Client: The target is a transmembrane protein from Burkholderiales: MSLRPVVCAWVAGLSALAAACAPSLDWREVRPDEAGLMMLMPCKPEQRTRQLVLVGRPVQMRVLGCTADGTTWGLSTADLADPALVGPALAELRAARRLNLDGTETAVKAAQVGGMTPQAQAVRFSLAGKLPDGTSLTDQSLLFAHGTRVFHAAALGGKPSAQELETFFDGLKLQK

The starting binder is: MSEKVKKEIKEEYKEALEEIKEYDPDKAHFVRAAGGQFLFLNEENAKLFRKFLKEILEELKEKKKK

Consultant: All structures and outcomes here are computed predictions, unverified by measurement.

Client: Binder Ala34 rests against target Val63, and Gly36 grazes target Asn100. Could Ala34Phe/Gly36Asn give a tighter hold?

Consultant: No, the predicted hold stays similar, so the starting design remains the incumbent. Phe34 adds target Trp73, Gly74, Leu75 and Ala154, and Asn36 forms a backbone hydrogen bond with Asn100, but binder Leu17 leaves target Pro132. More contact need not mean a better fit.

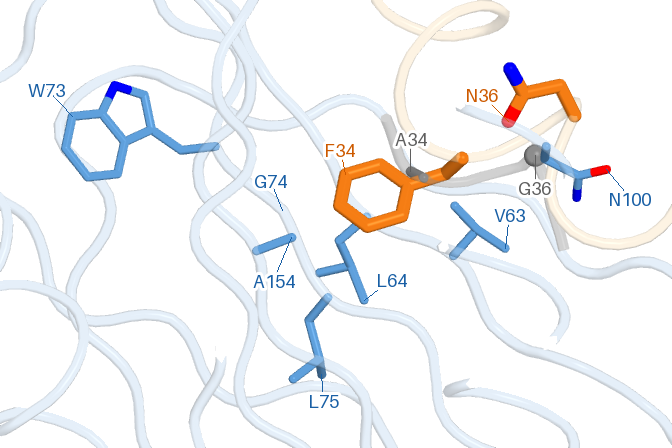
Ala34Phe/Gly36Asn, with old side chains gray, new ones orange, and target residues including Val63, Trp73 and Asn100 blue. Dashes in these pictures mark polar contacts in a single prediction; only those that persist from model to model count as bonds in the text.

Client: Binder Arg32 lies against target Leu131, with Gly36 again near Asn100. Arg32Gln/Gly36Ala: good idea or bad idea for binding?

Consultant: Good idea; predicted affinity rises, and this mutant becomes the incumbent. Gln32 keeps Leu131, while Ala36 gains a backbone hydrogen bond to target Asn100 and meets Leu101. Binder Ala33 and Ala34 ease away from target Thr72 and Val63. A methyl beside one leucine, or less charge beside the other, may help; neither is isolated.

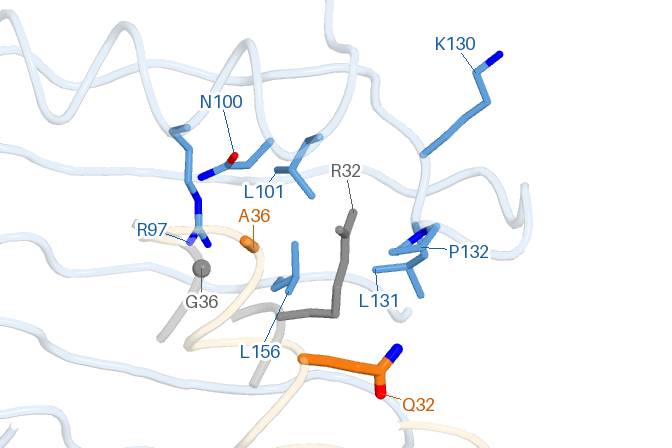
Arg32Gln/Gly36Ala beside target Asn100, Leu101 and Leu131.

Client: Binder Ala33 only brushes target Thr72, Arg97 and Leu156. Ala33Phe would impair recognition. True?

Consultant: True, predicted recognition is severely impaired, and the binder has no reliable placement. This incumbent apparently does not accommodate the ring, though there are no contacts to show why.

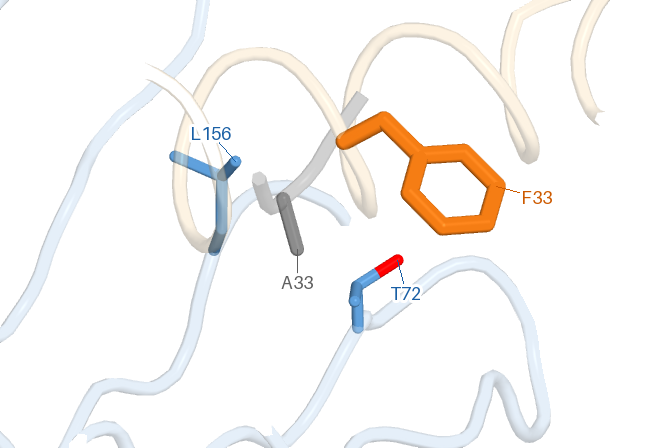
Ala33Phe with target Thr72 and Leu156.

Client: Binder Ala36 meets target Asn100 and Leu101, while Phe38 nestles against target Leu52, Met61 and Val63. Is Ala36Met/Phe38Lys beneficial, detrimental or neutral?

Consultant: Detrimental, as modelled. Met36 adds packing against Asn100, but Lys38 retains only Leu52, and binder Phe40 loses its backbone bond to Asn100. Putting a charge on a greasy patch plausibly costs more than a new salt bridge from binder Lys21 to target Asp133 repays.

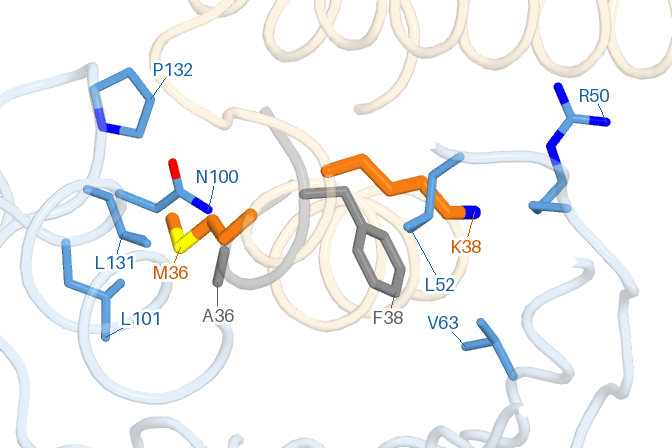
Ala36Met/Phe38Lys near target Leu52, Val63, Asn100 and Leu101.

Client: Binder Gln32 touches target Leu131, and Ala36 has the same partners. Would Gln32Glu/Ala36Gly strengthen the grip?

Consultant: No, the predicted grip weakens greatly, leaving no dependable bound arrangement. Glutamate may be unwelcome near target Leu131 and the acidic Asp133, while glycine removes a methyl and tends to loosen helices. Either could be responsible.

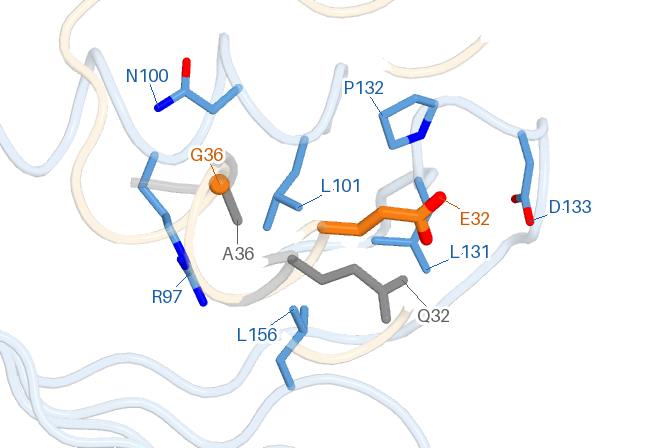
Gln32Glu/Ala36Gly with target Asn100, Leu101, Leu131 and Asp133.

Client: Tyr13, in the binder's first helix, leans on target Pro132. Could Tyr13Glu tighten the hold?

Consultant: No, a far looser hold is expected, and the docking becomes uncertain. Aromatic rings stack well against proline, and a charged glutamate probably cannot replace that flat surface.

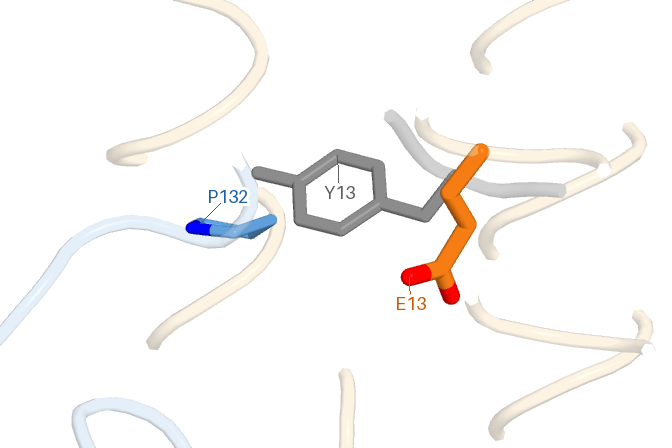
Tyr13Glu beside target Pro132.

Client: Glu59, in the binder's third helix, forms a salt bridge with target Arg48. Is Glu59Asp a good or bad idea?

Consultant: Bad idea; predicted binding drops. Asp59 makes no lasting target contact, despite new links elsewhere from binder Lys21 to target Asp133 and binder Asn42 to target Val53. The charge is unchanged, so the likely problem is reach: aspartate is one carbon shorter.

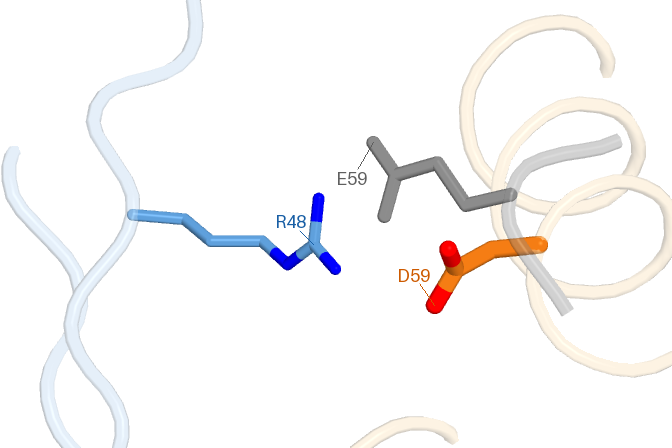
Glu59Asp beside target Arg48.

Client: Binder Lys27 pairs with target Glu46 but sits near the like-charged Arg48, and Ala36 contacts target Asn100 and Leu101. Lys27Ala/Ala36Arg would impair recognition. True?

Consultant: True, by prediction. Ala27 hardly reaches Glu46, and Arg36 keeps the backbone bond but trades Leu101 for target Leu131 and Pro132. Binder Glu55 also separates from target Arg50. The lost salt bridges may explain the decline, though arginine could contribute.

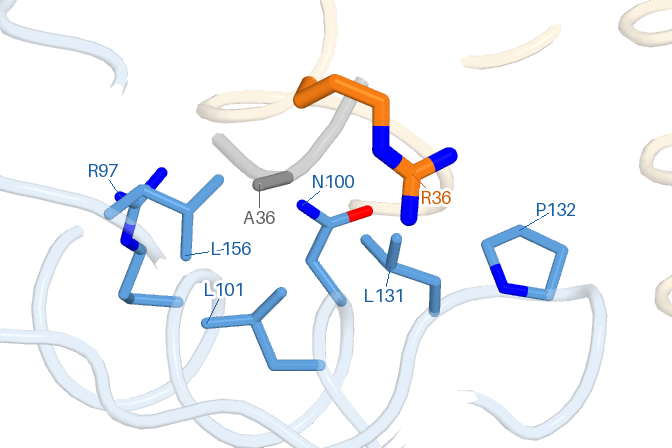
Ala36Arg among target Asn100, Leu101, Leu131 and Pro132.

Client: Binder Gln37 touches target Leu93 and hydrogen-bonds to His152. Both it and Phe40, in the following loop, make backbone bonds with target Asn100. Choose a label for Gln37Val/Phe40Pro: beneficial, detrimental or neutral.

Consultant: Detrimental in the predictions. Val37 exchanges those partners for target Met61, Pro40 finds no stable partner, and binder Ala36 leaves target Leu101. Valine lacks a polar side chain and proline lacks a backbone NH, so both probably undermine this hydrogen-bond network.

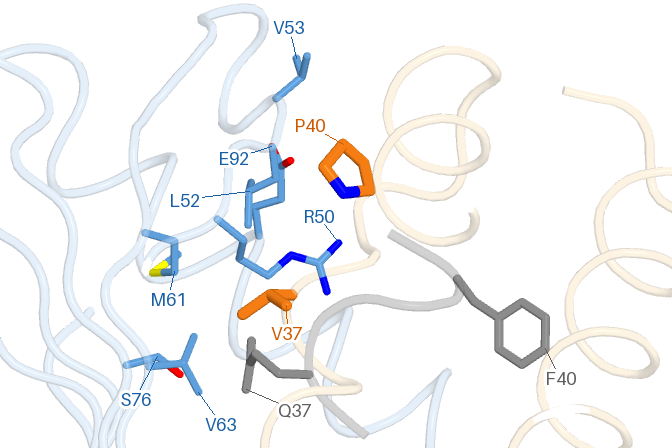
Gln37Val/Phe40Pro with target Leu52, Met61 and Val63.

Client: The binder's loop residue Leu41 lies against target Glu92 and Ala96, and Ala36 against target Leu101. Would Ala36Leu/Leu41Gln strengthen the grip?

Consultant: No, computed binding stays roughly where it was, and the incumbent stands. Leu36 spreads across target Asn100, Leu101 and Leu156, while Gln41 keeps only Ala96. A gain and a loss may cancel, or both changes may matter little.

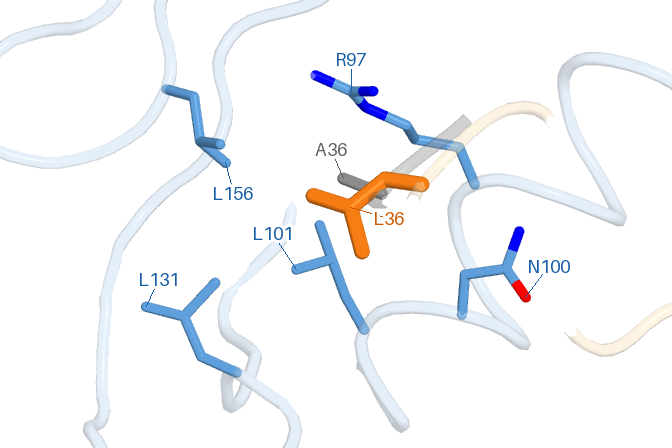
Ala36Leu beside target Asn100, Leu101 and Leu156.

Client: Binder Lys27 bridges to target Glu46, and Glu44, in the third helix, touches target Val53. Could Lys27His/Glu44Val give a tighter hold?

Consultant: No, the modelled hold is much looser, with no trustworthy complex. Mostly uncharged histidine probably forfeits the salt bridge, and valine suits helices poorly, but their effects cannot be separated.

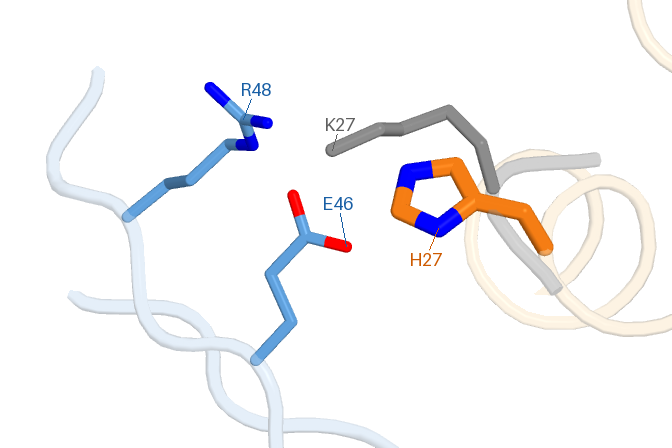
Lys27His beside target Glu46 and Arg48.

Client: His29, in the binder's second helix, rests on target Thr67. His29Asp: good idea or bad?

Consultant: Good idea; predicted affinity rises sharply, making this the incumbent. Asp29 stays against Thr67 and adds a hydrogen bond, plausibly because a carboxylate is a good acceptor for threonine's hydroxyl. Binder Ala33, Phe38 and Phe40 gain target Thr72, Ser76 and Leu99 respectively, suggesting better seating overall, although Ala36 loses its backbone bond to Asn100.

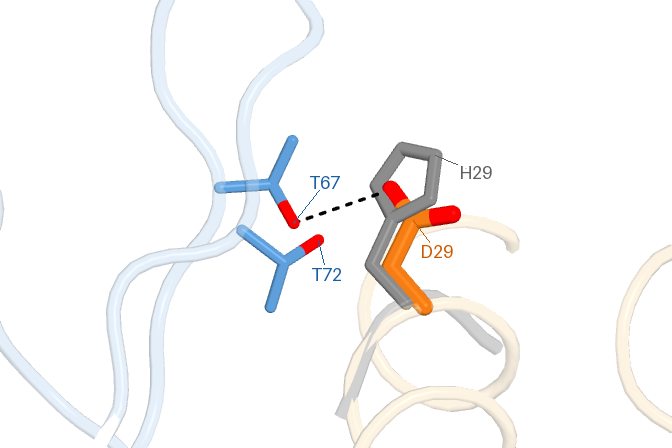
His29Asp with target Thr67 and Thr72.

Client: Binder Ala33 now touches target Thr72, and Leu41 meets target Leu54, Glu92 and Ala96. Ala33Phe/Leu41Met would impair recognition. True?

Consultant: Not true; recognition is predicted to improve, and this mutant takes over. Phe33 fits among target Val63, Thr72, Gly74, Ala154 and Leu156, while binder Phe38 gives up Val63. Flexible Met41 keeps leucine's partners and adds target Leu93. Since Ala33Phe alone fares so badly in the earlier incumbent, filling this largely nonpolar pocket seems to depend on Asp29, Met41 or both.

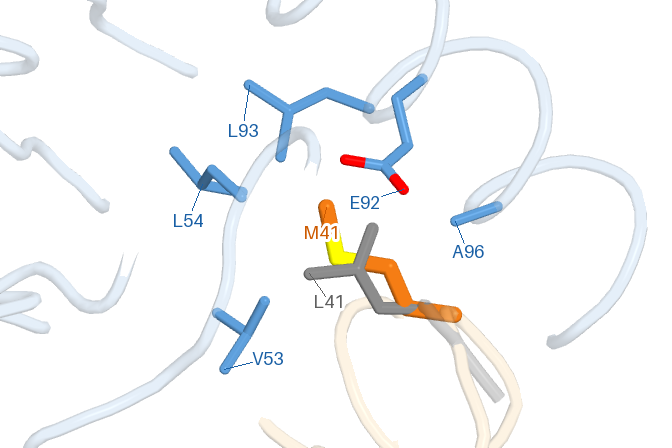
Leu41Met among target Leu54, Glu92, Leu93 and Ala96.

Client: Binder Phe33 occupies that pocket, while Phe40 touches target Leu99 and bonds to Asn100. Which label fits Phe33Lys/Phe40Gln: beneficial, detrimental or neutral?

Consultant: Strongly detrimental, as computed. Lys33 hydrogen-bonds to target Thr72 and the Gly70 backbone but abandons Val63, Gly74 and Ala154. Gln40 keeps the backbone bond without touching Leu99, and binder Asp29 loses its bond to target Thr67. The new polar contacts probably cannot compensate for lost packing and a partly buried charge.

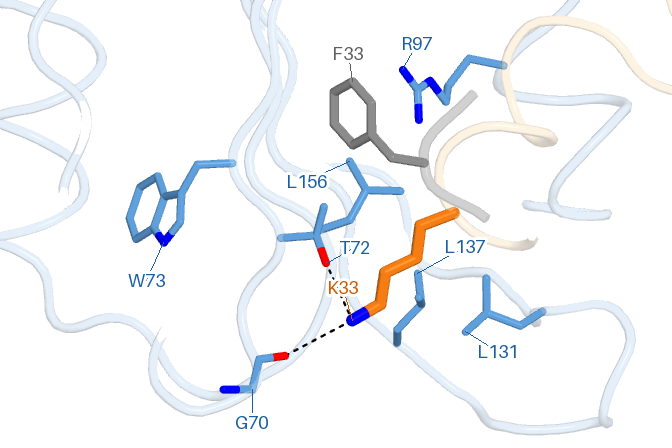
Phe33Lys near target Gly70, Thr72, Leu131 and Leu156.

Client: Binder Ala36 touches target Leu101, and Glu59 pairs with target Arg48. Would Ala36Leu/Glu59His strengthen the grip?

Consultant: No, it weakens the predicted grip. Leu36 adds target Arg97, Asn100 and Leu156, but binder Gln37 loses target Leu93 and Asn100, and His59 has no consistent partner. The broken salt bridge is a likely cause, as with Glu59Asp, though leucine may also crowd Gln37.

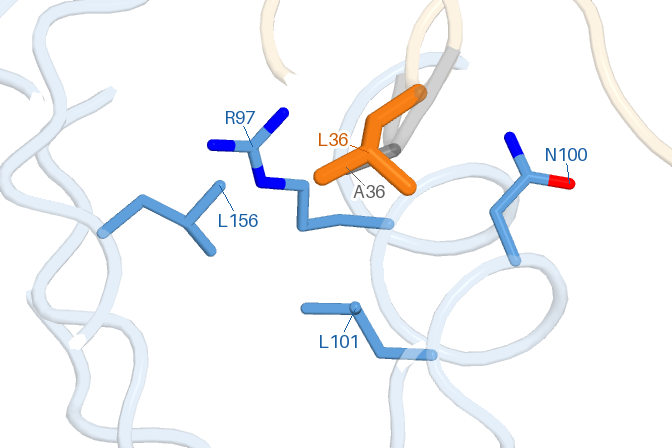
Ala36Leu with target Arg97, Asn100, Leu101 and Leu156.

Client: Which design comes out best?

Consultant: The one carrying His29Asp/Arg32Gln/Ala33Phe/Gly36Ala/Leu41Met, predicted to bind far better than the start, with a confidently modelled interface: MSEKVKKEIKEEYKEALEEIKEYDPDKADFVQFAGAQFLFMNEENAKLFRKFLKEILEELKEKKKK

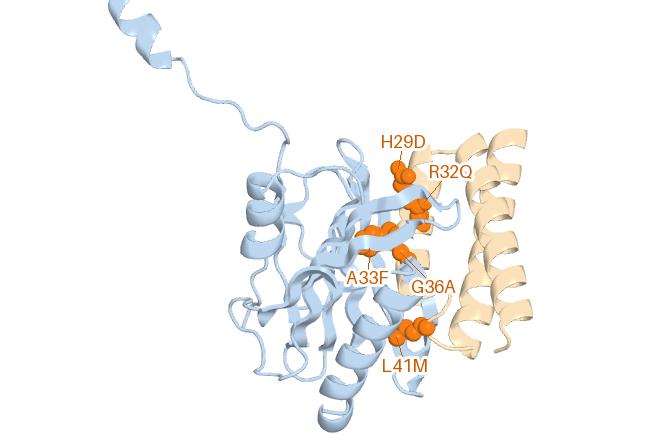
The final complex, with the target pale blue, the binder pale orange, and side chains that differ from the start as orange spheres.

Client: What does this target want from a binder?

Consultant: The predictions favor a nonpolar center with well-placed polar partners. On the binder's second helix, that means aspartate at 29 for target Thr67, the clearest single gain, Gln37 for target His152 and Asn100, and phenylalanines at 33 and 38 against the target's strands. Phe33 is favored only alongside Asp29 and Met41. Neutral Gln32 and small Ala36 are favored as a pair, and no mutant with a larger residue at 36 improves on its incumbent.

In the binder's loop, Phe40 and Met41 supply nonpolar contact with the target's helical residues. Around the edge, the predictions favor aromatic Tyr13 on target Pro132, positive Lys27 for target Glu46, and an acid as long as Glu59 for target Arg48.

They disfavor shortening or neutralizing that acid and replacing the interface aromatics with charged residues. Losing Lys27 or disrupting the hydrogen bonds at 37 and 40 also looks costly, though that evidence comes only from paired changes.